User: The target is the Sulfocyanin-like C-terminal domain-containing protein from Actinomycetes.

Target sequence: MRMMRLVARPATVSAGVVSLWVLNTGAMAHEVVVLRLPSGQGIGERPIGPDGKVNEAGSLGEASRSCGTGEGDGIAPGTMAWTTLTLRPGRYELVCNLPGHYLAGMYTELDVTDR

Starting minibinder sequence: MSRRRRLSLDDDYDVNVVPMRKDGDRRRRELVLVDEDGRVVARVPFEDVTRASAERFLEAVFRPVASGASAAERRRLARRFAGSLLAFVADERR

Predicted starting complex, target first:
Amino acid sequence: MRMMRLVARPATVSAGVVSLWVLNTGAMAHEVVVLRLPSGQGIGERPIGPDGKVNEAGSLGEASRSCGTGEGDGIAPGTMAWTTLTLRPGRYELVCNLPGHYLAGMYTELDVTDR
Amino acid sequence: MSRRRRLSLDDDYDVNVVPMRKDGDRRRRELVLVDEDGRVVARVPFEDVTRASAERFLEAVFRPVASGASAAERRRLARRFAGSLLAFVADERR
Repeated sequence: MRMMRLVARPATVSAGVVSLWVLNTGAMAHEVVVLRLPSGQGIGERPIGPDGKVNEAGSLGEASRSCGTGEGDGIAPGTMAWTTLTLRPGRYELVCNLPGHYLAGMYTELDVTDR
Repeated sequence: MSRRRRLSLDDDYDVNVVPMRKDGDRRRRELVLVDEDGRVVARVPFEDVTRASAERFLEAVFRPVASGASAAERRRLARRFAGSLLAFVADERR
């Protein structure tokens, strides 16, 4: 019934060194890629390429390996991954870039505030 | 069909991301969970993380994320994810 959904809770964090814990409680493999969200751009607006993915150029890091960090084949259901980044103030989009998942709704905003 | 129960920490979400601010200037690293108001709700120094303390910390993490889950379900999730937390702490100490 429902499309796939990704949430950050809390959706706001102060600038600095931040670990993003990515918990997959769904039924499919997922990942989280961290991208900047330019001024004037909303979430879910990235062009989809022919492989069903968005352009990851400028990725700040990702969680795509169960019980680990960095690139991999995705986070299995019932497992956790993480990525640790230094985030300056701004708007960021967290996306799952497995084929077709961004189009299916796997994106959310993370707002990073001044300290 | 209805046999496959999704693990739902939030009724509406398949993946939950929990951002955690690190105490960046301390030599001793620690896990700190804050609520939406910025209050500290759990804290464990990395050197004090055992499987048991990881599980307790994760129960606190899952409380707001799995609001519809029972205490027993939260404990099961905490046990399931504890290995990941131990791996995270080991990686951060390197």

Model: Every structure here, like every gain, loss or tie, is computed rather than measured.

User: What happens when the binder takes leucine 9 to glycine and serine 84 to arginine?

Model: The modelled interaction gets weaker, so the starting design remains the incumbent. Its loop residue Leu9 rests on target Thr25, and Ser84 in helix 2 lies against target Cys67 and Met80. The variant cannot be placed reliably. Glycine may give up packing and arginine may crowd the helix contact, but their effects can't be separated.

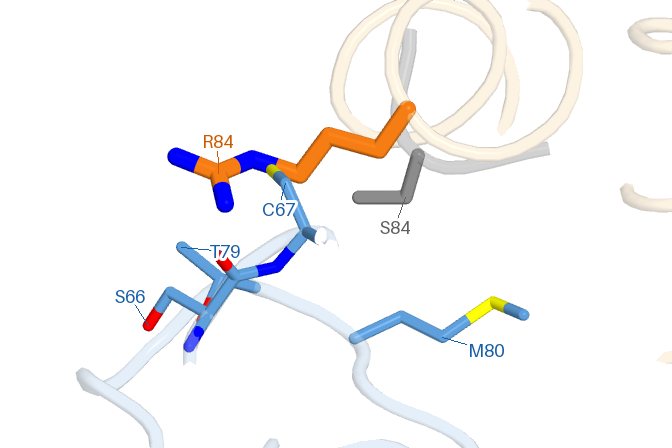
Serine 84 to arginine, overlaid on the earlier pose near target Cys67 and Met80, with the old side chain gray, the new one orange and target residues blue. Throughout, dashed lines are the polar contacts of just the one model drawn; the text follows the consensus of the predictions, so the two can differ.

User: What about valine 65 to isoleucine?

Model: It comes out far ahead in the prediction and becomes the incumbent. This helix 1 position only grazes target Arg9 with either side chain, and binder Glu92 loses its hydrogen bond to target Thr84. The contacts don't explain the gain.

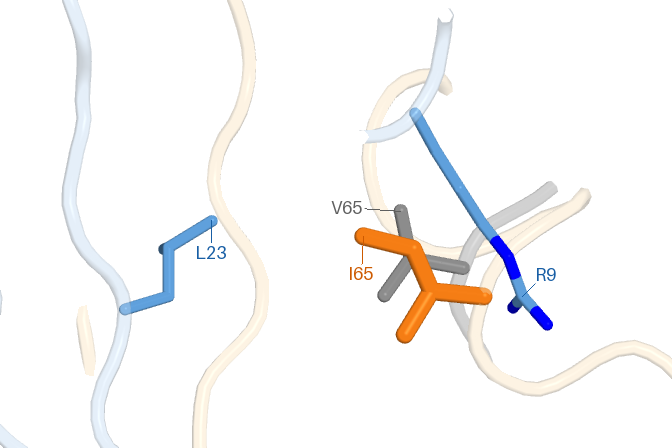
Valine 65 to isoleucine, beside target Arg9 and Leu23.

User: How do valine 15 to histidine and asparagine 16 to leucine fare?

Model: The variant is predicted to bind far more weakly and is dropped. Both strand 1 positions keep their backbone hydrogen bonds. His15 meets the same target residues as valine, including Leu6 and Met106, which may suit a polar ring poorly. Leu16 packs against target Arg9 instead of Val7 and lacks asparagine's hydrogen bond to Thr25. Either mutation could be responsible.

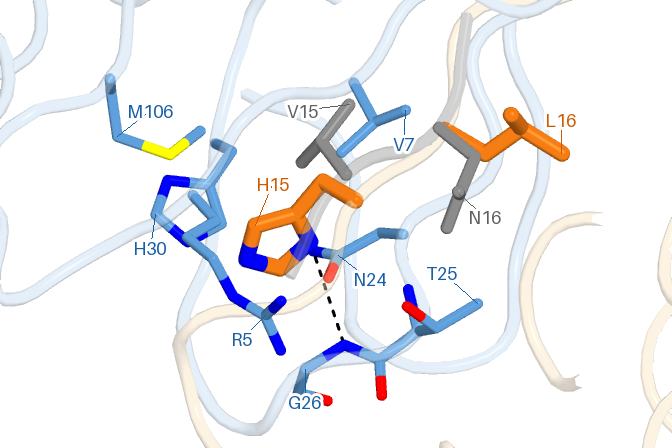
Valine 15 to histidine and asparagine 16 to leucine, with target Val7, Thr25, His30 and Met106.

User: And tyrosine 13 to isoleucine with aspartate 14 to glutamine?

Model: They fall far behind in the prediction, and the incumbent stays. In the binder's loop, Tyr13 and Asp14 normally hydrogen-bond to target Arg5 and Thr25. Now the pose shifts: Ile13 takes binder Val15's place against target Leu6, His30 and Met106, while Gln14 pairs with the backbone of target Leu23. The strand appears to slip into a less favorable register.

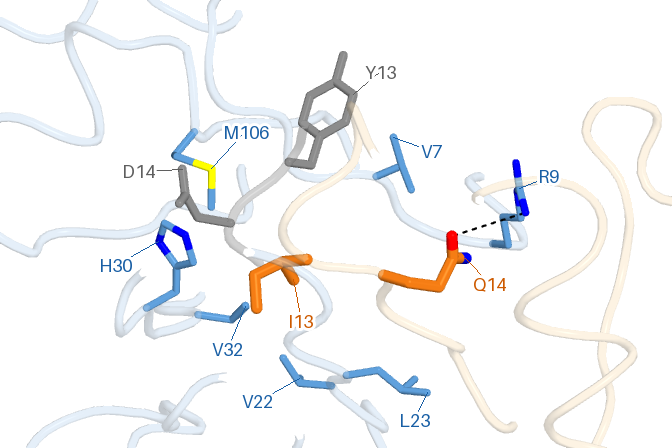
Tyrosine 13 to isoleucine and aspartate 14 to glutamine near target Leu23, His30 and Met106, with the old binder overlaid on the new pose.

User: What comes of leucine 31 to tyrosine and leucine 85 to arginine?

Model: The modelled interaction gets much weaker, so neither is kept. The leucines, in strand 2 and helix 2, both lie against target Trp21, and the variant has no dependable placement. Added bulk and charge plausibly disrupt the nonpolar cluster around that ring.

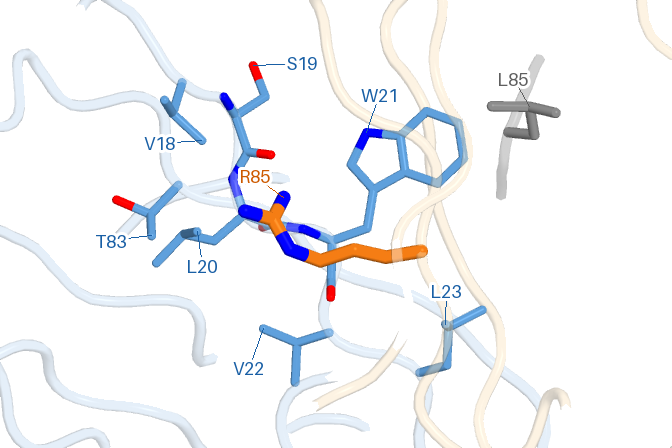
Leucine 85 to arginine, superimposed on the earlier pose near target Trp21.

User: Suppose the round is glutamate 36 to lysine and phenylalanine 62 to isoleucine.

Model: Predicted binding is far weaker, and the incumbent holds. Binder Glu36, in a loop, touches target Pro10, while Phe62 in helix 1 covers target Leu23. Neither replacement keeps a consistent contact, and binder Val18 also leaves Leu23. Lost packing at either site could account for the drop.

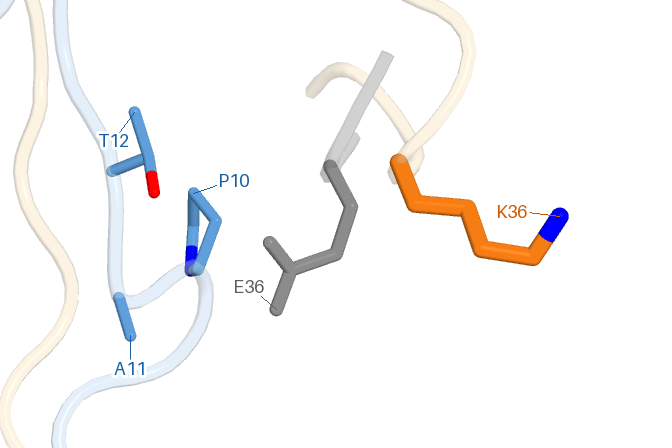
Glutamate 36 to lysine, near target Pro10, Ala11 and Thr12.

User: What do asparagine 16 to aspartate and valine 17 to leucine do?

Model: They come out far behind in the prediction and are discarded. On strand 1, Asp16 gains a salt bridge to target Arg9 but loses the contacts with Val7 and Thr25. Leu17 keeps valine's target neighbors Ala8, Leu20 and Leu94 and adds Val22. Binder Tyr13, however, loses its hydrogen bonds, suggesting that the new contacts come at the loop's expense.

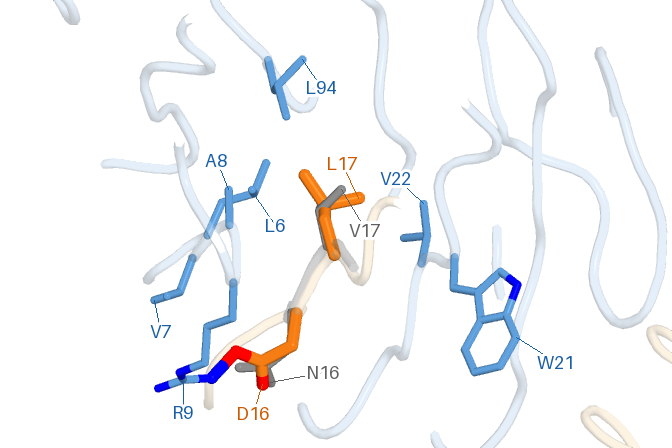
Asparagine 16 to aspartate and valine 17 to leucine, with target Ala8, Arg9, Val22 and Leu94.

User: And valine 18 to glycine?

Model: This mutation makes the modelled interaction much weaker and isn't kept. Gly18 still pairs with the backbone of target Trp21, but has no side chain to lay against Leu23. Binder Val17 and Pro19 lose some packing too, so glycine's flexibility probably loosens strand 1.

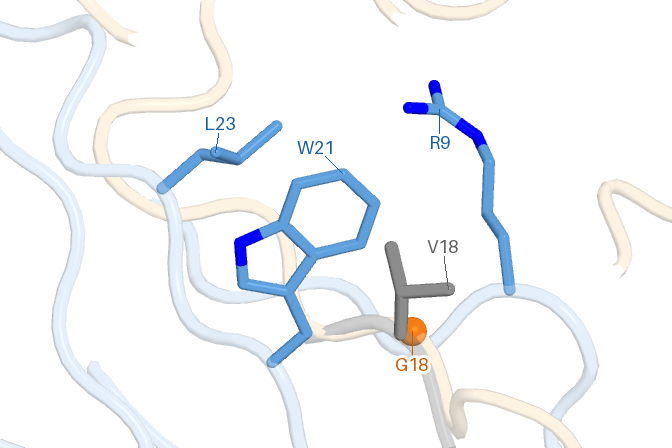
Valine 18 to glycine, beside target Arg9, Trp21 and Leu23.

User: How about arginine 5 to leucine with glutamate 36 to aspartate?

Model: That design is predicted to bind far more weakly, leaving the incumbent in place. In the binder's loops, Arg5 skims target Gly26 and Glu36 rests on target Pro10, whereas neither replacement holds a contact. Aspartate keeps the charge but may be too short. Both variants at position 36 lose Pro10, though each carries another mutation that could matter.

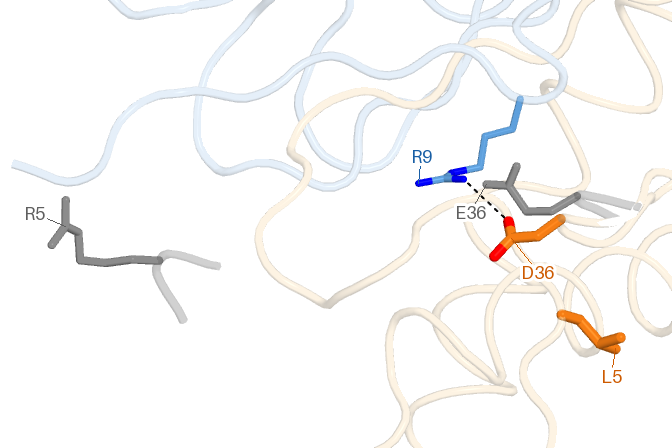
Arginine 5 to leucine and glutamate 36 to aspartate, with target Arg9 and the old binder overlaid on the new pose.

User: What does glutamate 92 to leucine give?

Model: The prediction is about level, so the incumbent stays. Leu92 in helix 2 settles against target Thr84, which glutamate only brushes. Elsewhere, packing around target Trp21 rearranges and binder Asn16 loses its hydrogen bond to target Thr25, so gains and losses may cancel.

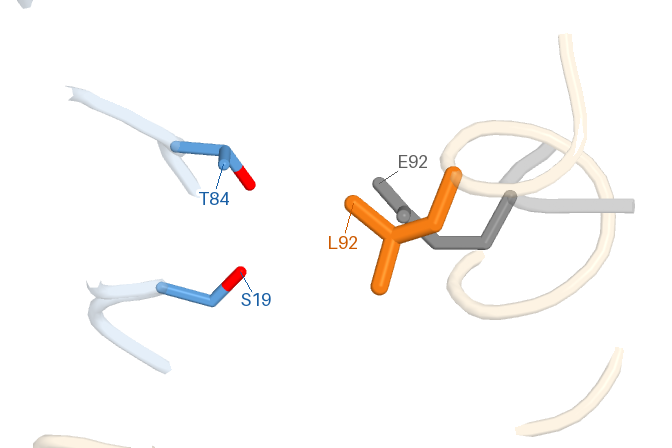
Glutamate 92 to leucine, near target Ser19 and Thr84.

User: What about lysine 22 to arginine and phenylalanine 81 to tyrosine?

Model: The modelled interaction gets weaker, and both are set aside. Arg22, in the loop after strand 1, still touches target Val17 but loses the backbone hydrogen bond to it. Tyr81 in helix 2 keeps much of phenylalanine's packing but no longer reaches target Asn24 and Thr25. Either loss may matter, conservative as the mutations look.

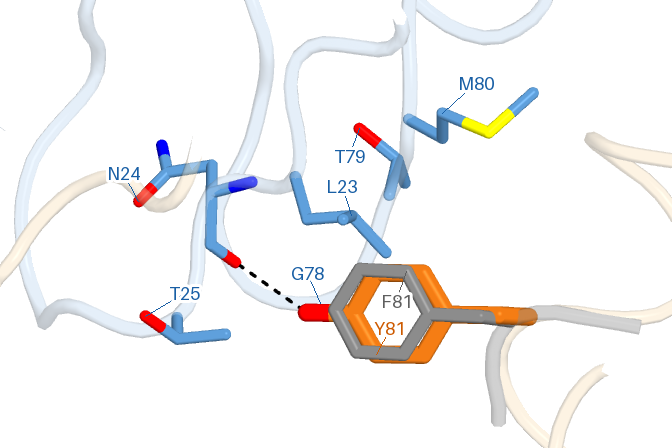
Phenylalanine 81 to tyrosine, among target Leu23, Asn24, Thr25 and Met80.

User: How does the round with proline 64 to glutamine and isoleucine 65 to leucine go?

Model: The pair comes out ahead in the prediction, giving a new incumbent. Both old helix 1 residues make only glancing contact with target Arg9. Now the backbone of Gln64 hydrogen-bonds to it and Leu65 packs against it. Removing proline may let the backbone adjust, and leucine may fit arginine's long side chain better, but neither is tested alone.

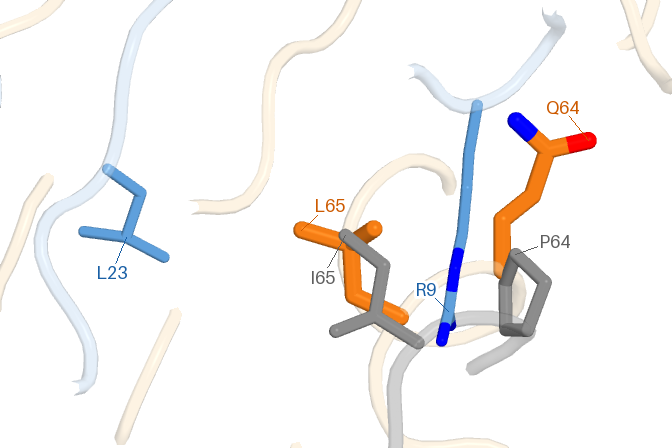
Proline 64 to glutamine and isoleucine 65 to leucine, beside target Arg9 and Leu23.

User: And tyrosine 13 to phenylalanine?

Model: It is predicted to bind more weakly, so tyrosine stays. Phe13 still leans on target Arg5, but loses the hydrogen bond to it, along with the contacts to target Val7, Arg9 and Thr25. Since only a hydroxyl is removed, that group probably helps position the loop.

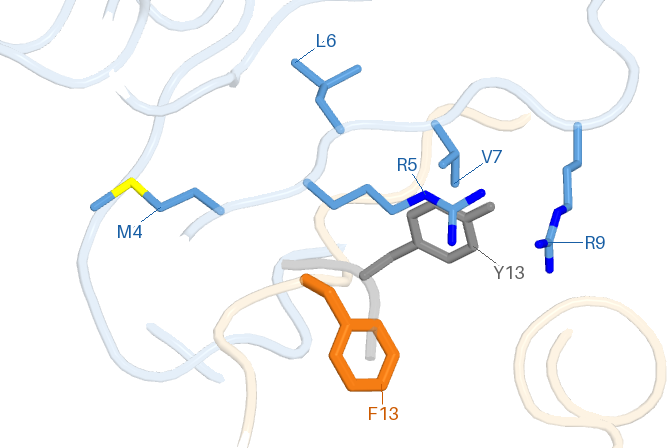
Tyrosine 13 to phenylalanine, with target Arg5, Val7 and Arg9.

User: What follows from aspartate 10 to glutamine and valine 17 to isoleucine?

Model: The variant falls behind in the prediction and is dropped. Gln10 loses aspartate's faint contact with target Arg9, and its loop neighbor Asp11 loses a salt bridge there. Ile17 keeps the strand pairing and trades target Val22 for Leu6 and Val32. Less negative charge near Arg9 or extra bulk at position 17 could be the cost.

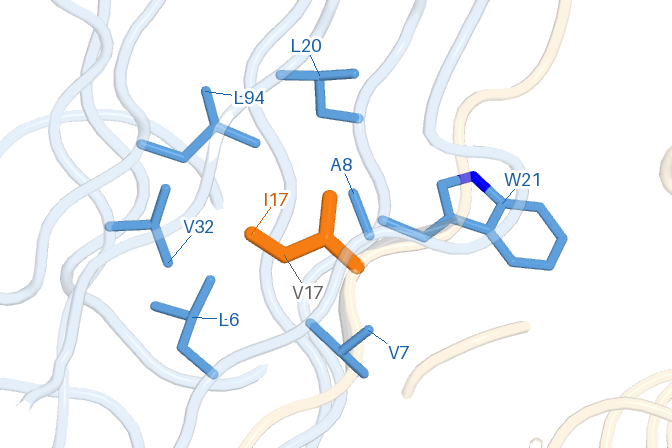
Valine 17 to isoleucine, among target Leu6, Ala8, Leu20, Val32 and Leu94.

User: How does aspartate 12 to glutamate compare?

Model: The modelled interaction gets weaker, and the incumbent is unchanged. Either acid at this loop position scarcely reaches target Arg5. Binder Leu7 loses its packing against target Leu23 and Thr25, but the mutated residue's own contacts offer no explanation.

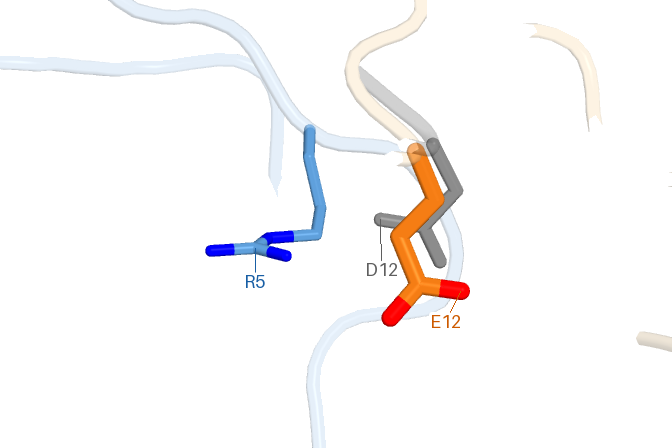
Aspartate 12 to glutamate, near target Arg5.

User: What about leucine 85 to glycine and alanine 87 to glycine?

Model: Predicted binding is much weaker, so neither carries forward. In the incumbent, Leu85 lightly touches target Trp21 and Ala87 brushes target Trp82, while the variant has no trustworthy pose. With such light contacts, a likely cause is that the glycines destabilize helix 2.

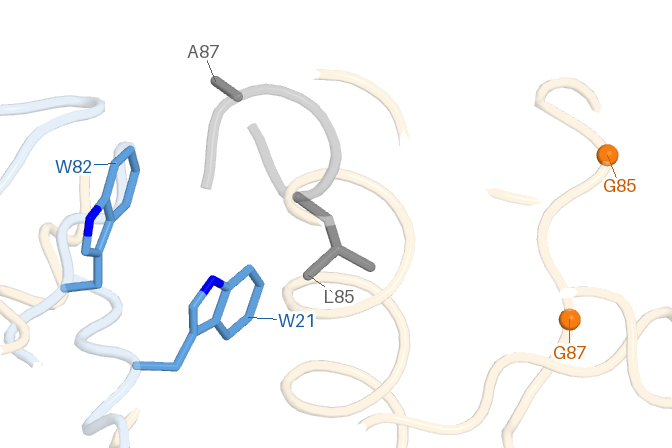
Leucine 85 to glycine and alanine 87 to glycine, overlaid on the earlier pose near target Trp21 and Trp82.

User: And valine 15 to leucine with arginine 21 to proline?

Model: This design is predicted to bind more tightly and becomes the incumbent. Leu15 keeps valine's contacts and also reaches target Val22, Asn24 and Val32. At the end of strand 1, Pro21 gives up arginine's contacts with target Val13 and Ser14, but removes a positive charge near target Arg115. Fuller packing, less repulsion or both may explain the gain.

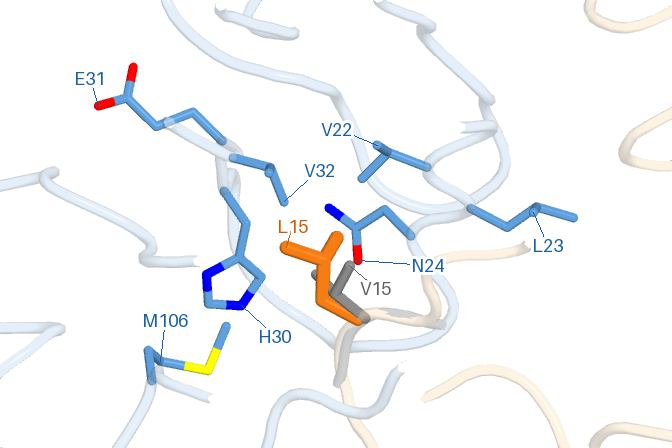
Valine 15 to leucine, among target Val22, Asn24, His30, Val32 and Met106.

User: What happens with lysine 22 to proline and alanine 87 to glutamate?

Model: The modelled interaction is essentially unchanged, and the incumbent stays. Pro22 loses the backbone hydrogen bond to target Val17 but packs along target Ser14 through Val17, which may compensate. In helix 2, Glu87 meets target Cys67 and Trp82 just as alanine does.

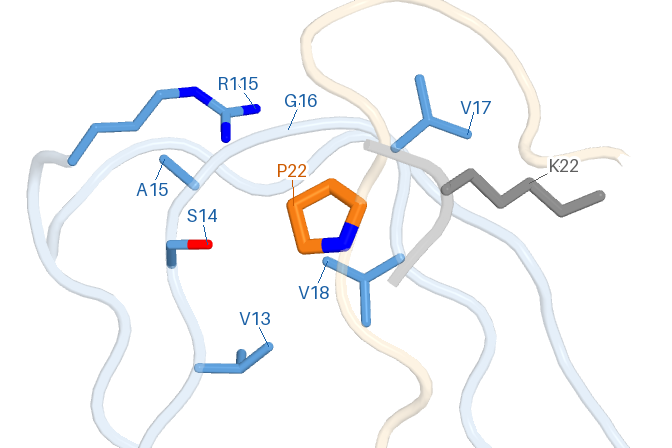
Lysine 22 to proline, beside target Ser14, Ala15, Gly16 and Val17.

User: Which design is best overall, and what does this target want?

Model: The best carries valine 15 to leucine, arginine 21 to proline, proline 64 to glutamine and valine 65 to leucine, by way of isoleucine. It comes out far ahead of the start in the prediction, with a confidently modelled interface.

Final sequence: MSRRRRLSLDDDYDLNVVPMPKDGDRRRRELVLVDEDGRVVARVPFEDVTRASAERFLEAVFRQLASGASAAERRRLARRFAGSLLAFVADERR

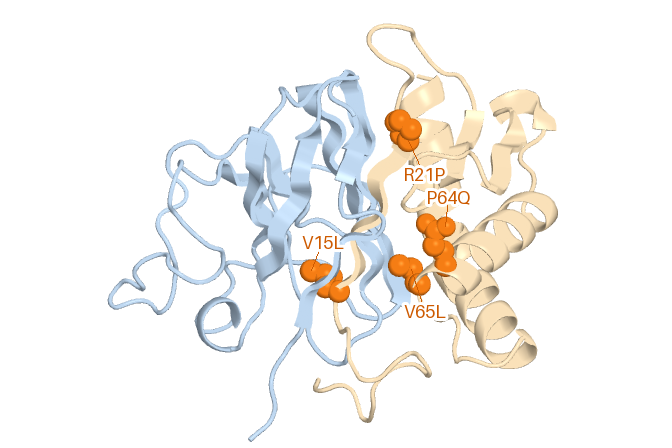
The whole final complex, with the target pale blue, the binder pale orange and side chains that differ from the start as orange spheres.

The predictions favor a binder whose residues 14 to 22 pair with the target's backbone. Along that stretch, they prefer nonpolar leucine at 15, asparagine at 16 for target Thr25, compact valine at 17, and valine over glycine at 18. Just before it, binder Tyr13 does better with its hydroxyl, and Asp12 beats glutamate.

Around the strand, they favor hydrophobic cover: binder Leu31, Phe57, Leu85 and Phe88 on target Trp21, and binder Phe62 and Phe81 on target Leu23. Binder Gln64 and Leu65 engage target Arg9, and binder Glu36 reaches target Pro10.

They disfavor glycine in strand 1 or helix 2, arginine at binder positions 84 and 85, and loop changes that shift the strand's register. Many of these preferences rest on paired mutations, so the share of each residue remains an inference.